# A nanobody against a helical face of a transcription initiation protein

The site on this transcription initiation protein is mostly helical and chemically mixed. Glutamates and arginines lie among leucines, alanines and a valine, so a binder has to cover nonpolar patches while accommodating charges of both signs.

Target sequence: MAKFITIGYGDRAGYESTAEVVREAAHTHDARLREAGAVMGAAGDPVRVRNHDGAGTRTDEGPYMRSDLPVAGFALIEAADIGEATRLVSQTPCAVAQGVVEIWPLTAP

Starting nanobody: EVQLLESGGGLVQPGGSLRLSCAASGRTGYVLSMAWFRQAPGKERELVSEIFFGGGTLYADSVKGRFTISRDNSKNTLYLQMNSLKPEDTAVYYCNALIIIDDRLLDYWGQGTLVTVSS

Modelled complex:
């Protein structure tokens, strides 16, 4: 089994424009992922931190990476490979509700 | 309305194998997923494994590597191949289906089949 970090991008407009039954199915899917061991969290407002050369901490509000949609949440999942991870992720809320999910393989150090 | 009927349970020794089946009948809509849950005496019912319409599968940590979920090509029968069985696998195993009928997500359960793992 391999581990994958997922990053879900979505907003309220995309979510609310999605049929209720599709949203319900996606939330049920997330619950099943959690029951099978997935660790999940909704994204709050990010803060950027820099401390170049250890010379002092500076912070800025907002995300560092730019995207058309805000980050809505994160997960850590297990799957045999990226193909299986893709199949599992394809039914999550961001994937079905006008959003996007990025899947990043988590390699061991 | 949909009816789910489990079969294949029984008494088996530790290290043994069983194959559970779940036959679905009745009015069907779009089946989103089918799953196996289990409930041991005095415990809450827990997800064992699930297979989704697109083919993705989930397994509880306690059964990974030992159990395999599958559906046959007719899409009306769900299977659970259980290998390397342990006493802690003893439970009533329930078939579950999530189905969309008339734009409603509906949740169907079988009556269960008993699996006992004991020397």
């Amino acid at each position: 089994m391999a581990k994958f970090i997922t990053i879900g991008y979505g907003d309220r407009a995309g979510y609310e424009s999605t049929a209720e039954v599709v949203r319900e199915a996606a939330h049920t899917h997330d619950a099943r992922l959690r029951e099978a061991g997935a660790v999940m969290g909704a994204a709050g407002d990010p803060v950027r931190v820099r401390n170049h050369d250890g010379a002092g901490t500076r912070t800025d509000e907002g995300p560092y990476m730019r995207s058309d949609l805000p980050v809505a949440g994160f997960a850590l999942i297990e799957a045999a490979d990226i193909g299986e991870a893709t199949r599992l992720v394809s039914q999550t809320p961001c994937a079905v509700a006008q959003g996007v999910v990025e899947i990043w393989p988590l390699t061991a150090p | 309305e949909v009816q789910l009927l489990e079969s294949g349970g029984g008494l088996v020794q530790p290290g043994g194998s069983l194959r559970l089946s779940c036959a679905a009948s009745g009015r069907t809509g779009y089946v989103l997923s089918m799953a196996w849950f289990r409930q041991a005496p005095g415990k809450e019912r827990e997800l064992v494994s699930e297979i989704f319409f697109g083919g993705g599968t989930l397994y509880a940590d306690s059964v990974k590597g030992r159990f395999t979920i599958s559906r046959d090509n007719s899409k009306n029968t769900l299977y659970l191949q259980m290998n390397s069985l342990k006493p802690e696998d003893t439970a009533v195993y329930y078939c579950n289906a999530l189905i969309i009928i008339d734009d409603r997500l509906l949740d169907y359960w079988g009556q269960g089949t008993l699996v006992t793992v004991s020397s």

Every structure here is computed, and every verdict on binding comes from a prediction about the interface, not from a measurement. Nanobody numbering is sequential along the chain. All changes are in the nanobody, and each mutant is compared with the reference, the best design so far.

At the start, the binder's F37, L47, E50, L58 and N96 surround target R32, with E50 forming a salt bridge and N96 a hydrogen bond. Binder I100 and L105, in CDR3, rest against target V21, E24 and A25.

## CDR2 and the tip of CDR3

L58M+D103W is predicted to be damaging. In the reference, CDR2's L58 lies against target R32, L33, A36 and L88, while CDR3's D103 only grazes V21. The mutant has no reliable docking, so its contacts are unknown. Flexible methionine may fill the patch less snugly than leucine, or tryptophan may be too bulky.

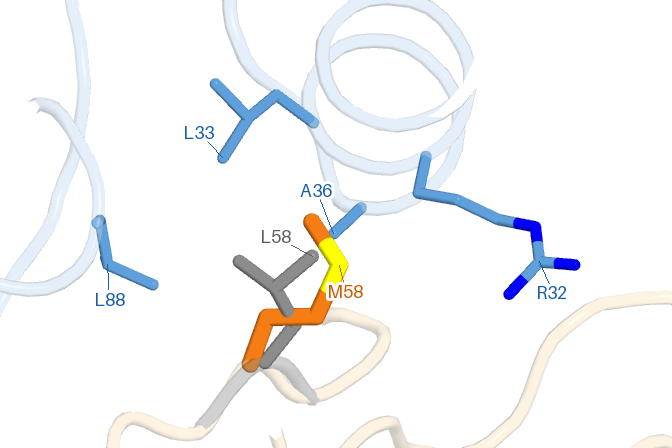
L58M laid over the reference pose by target R32, L33, A36 and L88, with the old side chain gray, the new one orange and target residues blue. These views use one predicted model apiece and draw its polar contacts as dashes; a bond that most other predictions lack is treated as absent in the text.

With T57P+R104Y, predicted affinity falls. CDR2's T57 hydrogen-bonds to target E84, including through its backbone, and CDR3's R104 just reaches V21. The mutant cannot be placed with confidence. Proline has neither a hydroxyl nor a backbone NH and could distort the loop, though the tyrosine may share the blame.

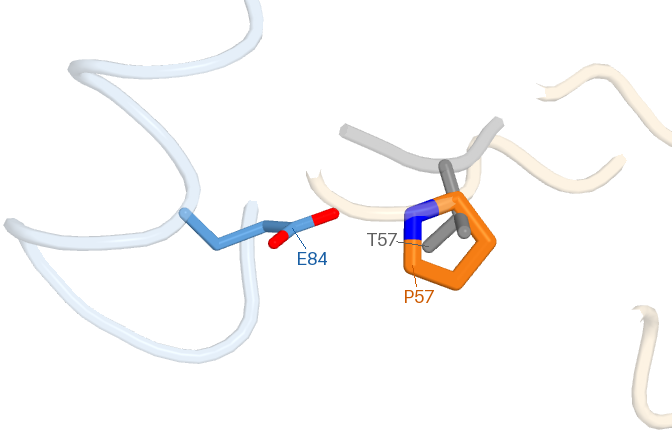
T57P laid over the reference pose near target E84.

F52H+G56W is expected to be a weaker binder. In CDR2, F52 rests on target H29 and Q91, and G56 skims E84, R87 and L88. No dependable complex emerges. Histidine offers a smaller, more polar ring, and tryptophan may not fit where glycine did.

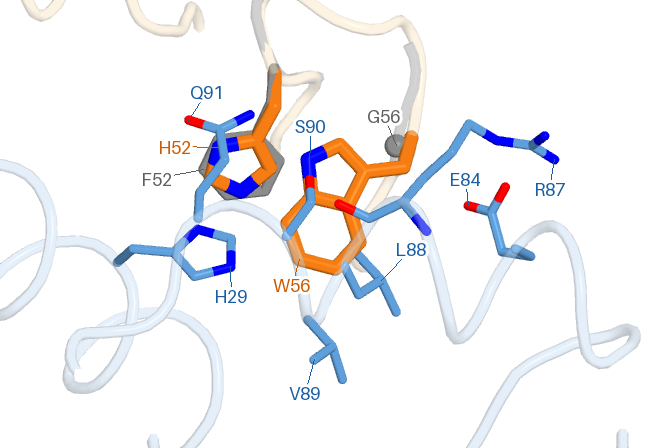
F52H+G56W laid over the reference pose among target H29, E84, R87, L88 and Q91.

F52E+D103H is computed to be unfavorable, and its binding geometry is uncertain. Glutamate replaces the ring against target H29 and Q91 with a charge that is costly to bury. That seems a likelier cause than the change at peripheral position 103, but the two are not separated.

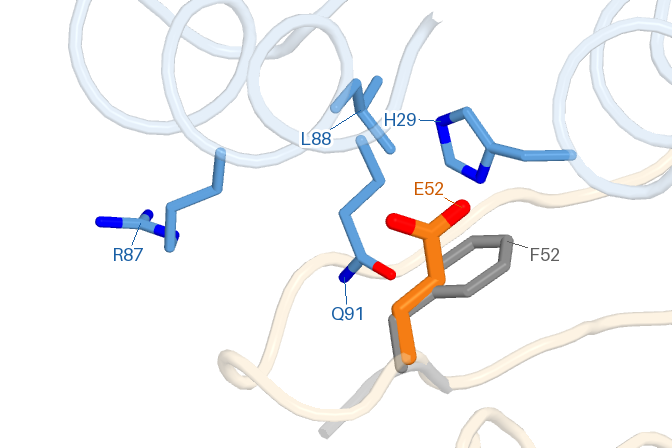
F52E laid over the reference pose by target H29, R87, L88 and Q91.

Predicted affinity rises with G54E+G56S. Both CDR2 glycines only brushed the target, whereas E54 now lies against target R87 and S56 against L88. Binder L98 also gains contact with R32, while T57 loses a hydrogen bond to E84. An acid plausibly suits the arginine's surroundings, although no salt bridge appears, and replacing glycines may steady the loop. The pair enters the reference.

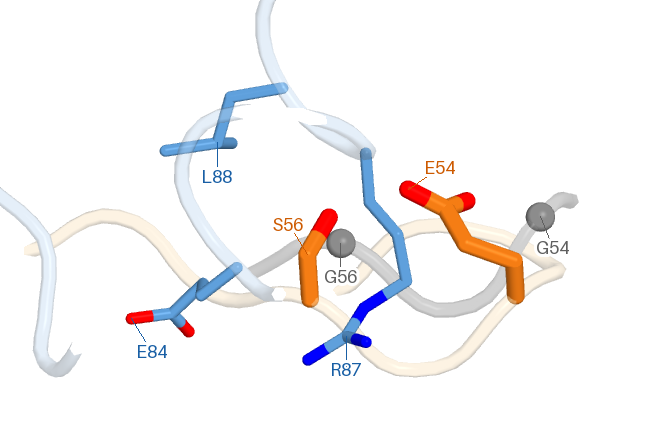
G54E+G56S beside target E84, R87 and L88.

## CDR2 and the patch around target L33 and A36

E54F+L58W is predicted to be severely damaging, with no trustworthy placement on the target. Phenylalanine removes the acid beside target R87. Tryptophan is probably too large for the space that L58 occupies between R32, L33, A36 and L88.

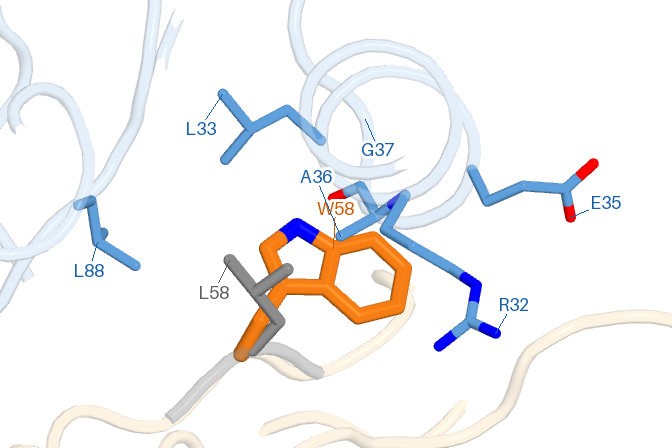
L58W laid over the reference pose by target R32, L33, A36 and L88.

For L58S alone, predicted affinity falls sharply and the docking becomes unreliable. This single change shows that position 58 matters in the model. Small, polar serine presumably cannot cover target L33, A36 and L88 or the aliphatic stem of R32 as leucine does.

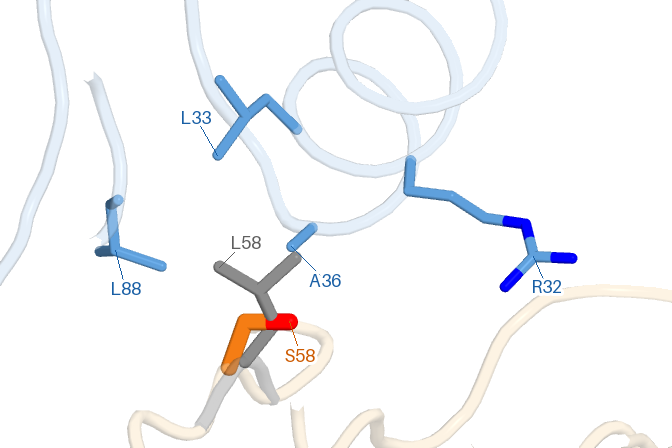
L58S laid over the reference pose facing target R32, L33, A36 and L88.

T57D+Y59F, both in CDR2, is expected to bind more weakly. T57 now only skirts target E84 and L88, and aspartate puts a negative charge close to E84. Position 59 grazes A36 with either ring. New contacts from binder L32 to target A25 and from binder S56 to target R87 do not compensate, and charge repulsion is a plausible reason.

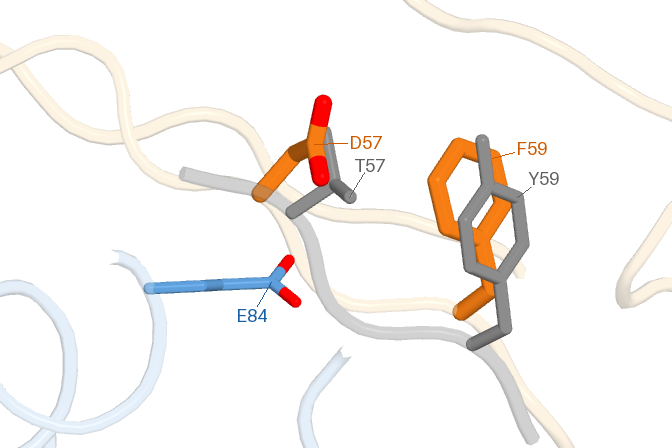
T57D+Y59F with target E84.

L58I+R104E is predicted to be advantageous. I58 keeps leucine's contacts with target R32, L33 and A36 but not the one with L88, and position 104 still only brushes V21. The contacts do not explain the gain. Isoleucine's branching may fit better, or the charge reversal may act at a distance. Both changes are carried forward.

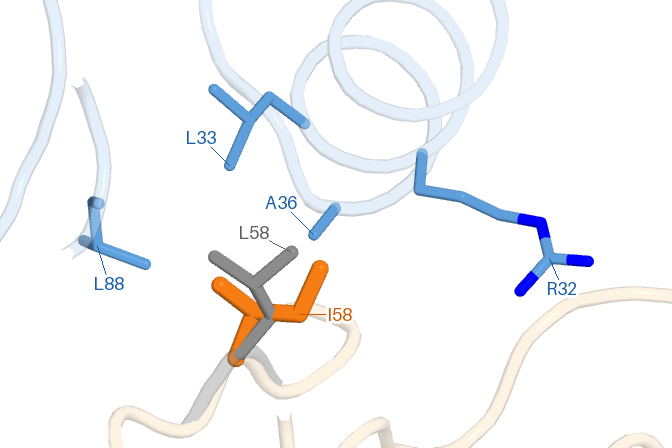
L58I against target R32, L33 and A36, with L88 also drawn.

## CDR1 and the neighboring loops

S33T+F52A is computed to be highly unfavorable and yields no credible complex. Binder S33, in CDR1, sits at the fringe of target R32, while F52 in this reference rests on target H29 and L88. Removing the ring likely leaves a gap, though threonine's extra methyl may also interfere.

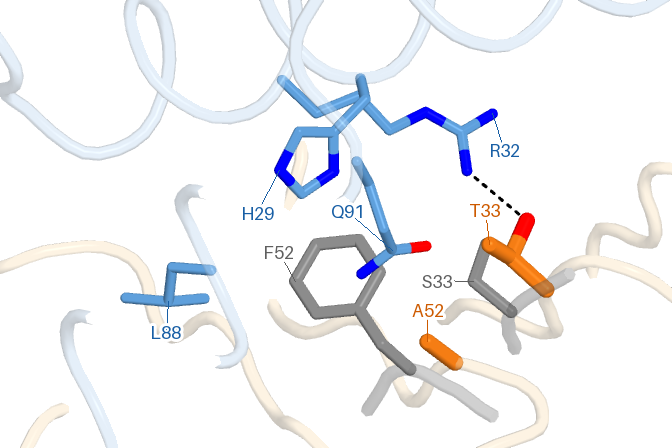
F52A+S33T laid over the reference pose near target H29, R32, L88 and Q91.

Y30I is expected to be a stronger binder. Neither tyrosine nor isoleucine at this CDR1 position makes lasting contact with the target, so any effect is presumably indirect, perhaps through loop shape. I30 joins the reference.

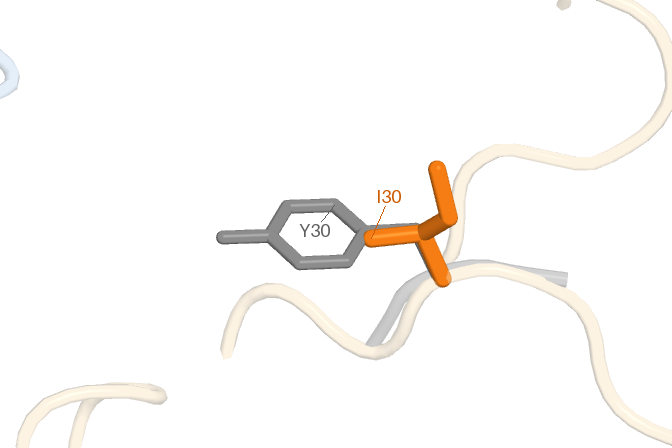
Y30I, with no target residue near enough to draw.

Predicted affinity drops steeply with S56E+N96E, although both new side chains make contacts. E56 touches target R87 as well as L88, and CDR3's E96 turns the hydrogen bond to target R32 into a salt bridge. Elsewhere, binder E54 loses R87, L98 loses its contact in this reference with target T28, and D107 loses the salt bridge it has formed with R32. The added acids may compete with existing ones for the same two arginines.

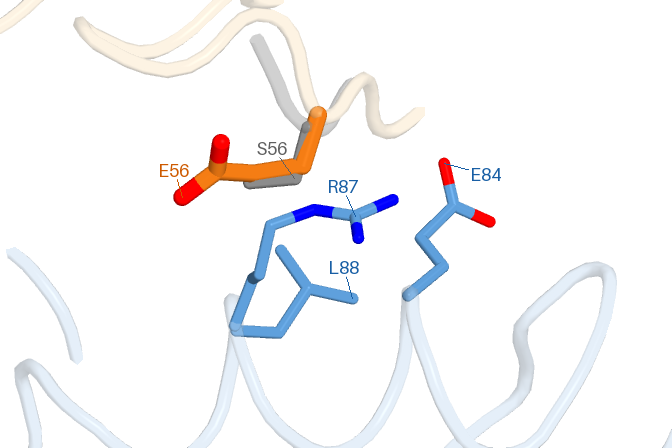
S56E beside target E84, R87 and L88.

F52Y+E54Y is predicted to be very damaging, and the model finds no convincing fit. One tyrosine adds a hydroxyl to the ring against target H29 and L88, and the other replaces the acid at R87. Crowding or lost charge pairing could be responsible.

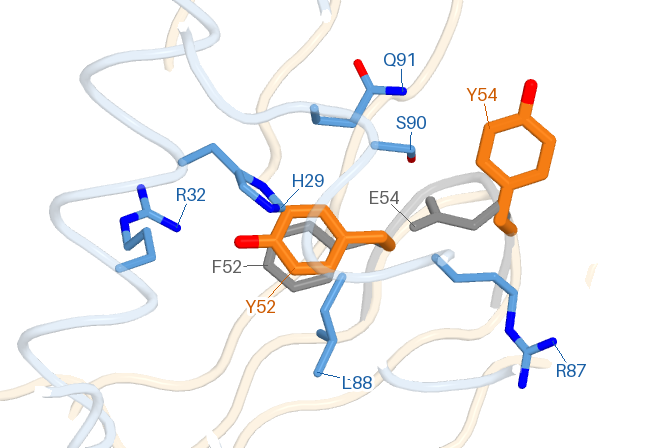
F52Y+E54Y laid over the reference pose among target H29, R32, R87, L88 and Q91.

L32F+E54G is expected to be a much weaker binder, with an unresolved pose. Binder L32, in CDR1, only skims target A25, and a ring there may disturb the loop. Glycine gives up the side chain that lay against target R87. Each mutant replacing E54 has fared far worse in prediction, but always with a second change.

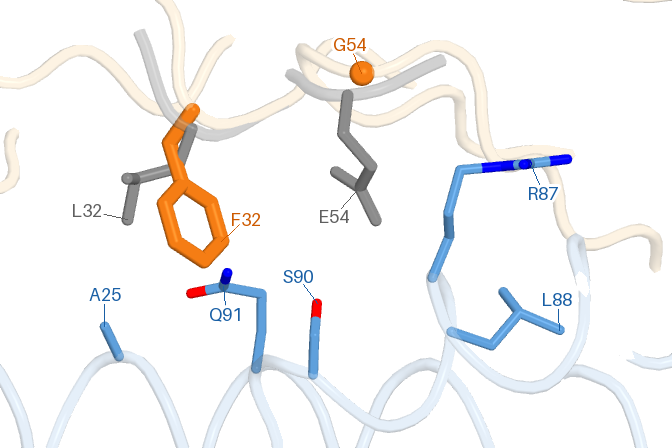
L32F+E54G laid over the reference pose near target A25, R87 and L88.

## CDR3 and the helix bearing target V21

S33D+L105S is computed to be strongly unfavorable, and its placement is uncertain. Serine shortens the nonpolar side chain that rests on target E24 and A25. Aspartate at binder position 33 adds another acid near target R32, which already has acidic partners. Either could unsettle the interface.

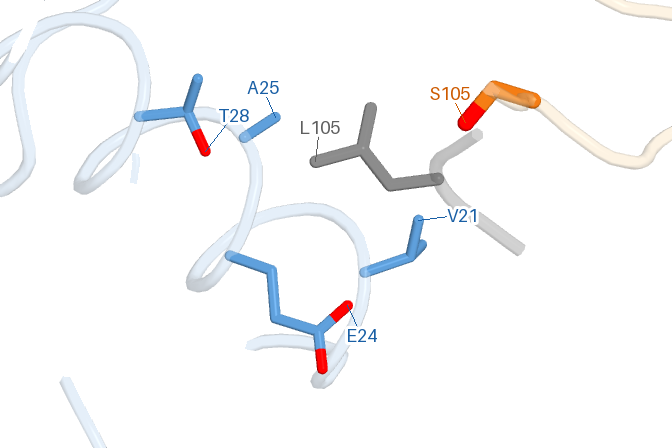
L105S laid over the reference pose by target V21, E24, A25 and T28.

D102G lowers predicted affinity. Neither residue at this CDR3 position touches the target consistently, so contacts offer no explanation. Glycine may loosen the loop that presents binder I100 and L105.

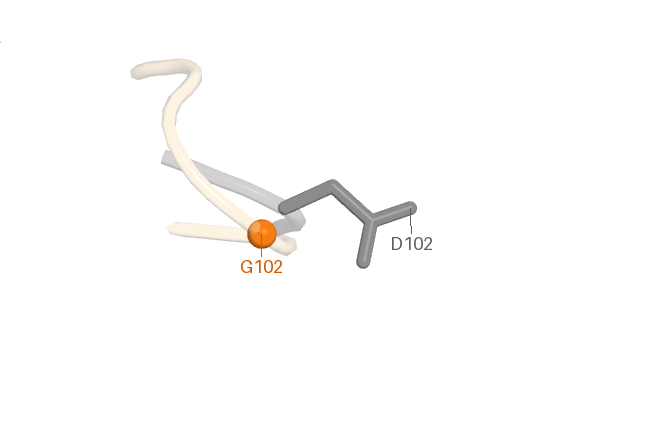
D102G, with no target residue close enough to show.

## The assembled interface

The best design combines Y30I, G54E, G56S, L58I and R104E. It is predicted to bind far better than the starting nanobody, and its modelled interface is moderately confident.

Final nanobody: EVQLLESGGGLVQPGGSLRLSCAASGRTGIVLSMAWFRQAPGKERELVSEIFFEGSTIYADSVKGRFTISRDNSKNTLYLQMNSLKPEDTAVYYCNALIIIDDELLDYWGQGTLVTVSS

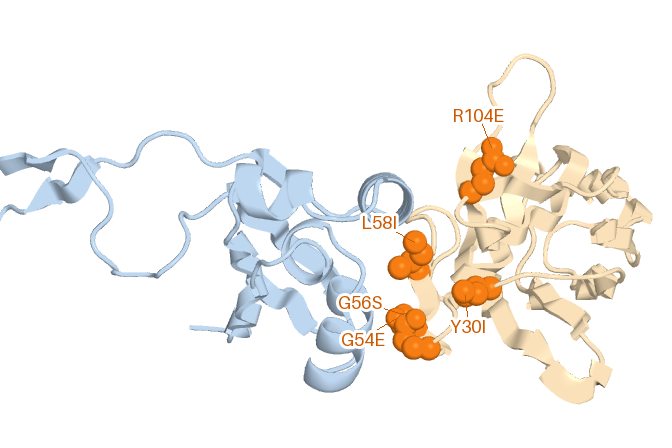
The final complex, with the target pale blue, the binder pale orange and side chains that differ from the start as orange spheres.

## What this target wants

The predictions favor a binder built around target R32, with binder F37 and I58 against it, salt bridges from E50 and D107, and a hydrogen bond from N96. Position 58 appears to need a medium, branched hydrophobe to cover target L33 and A36. Nearby, the favored arrangement is phenylalanine at 52 against target H29 and L88, glutamate at 54 beside R87, and a small serine at 56 on L88.

In CDR3, aliphatic L98, I100 and L105 cover target T28, V21, E24 and A25. The framework adds L47 against target E35 and a salt bridge from K64 to target E78. Away from the contacts, the predictions prefer isoleucine to tyrosine at 30 and aspartate to glycine at 102.

They disfavor serine at 58 most directly. Less certainly, since the evidence comes from paired changes, they argue against replacing F52, E54 or L105, putting tryptophan at 56 or 58, placing an acid beside target E84, and crowding more acids around arginines that already have partners.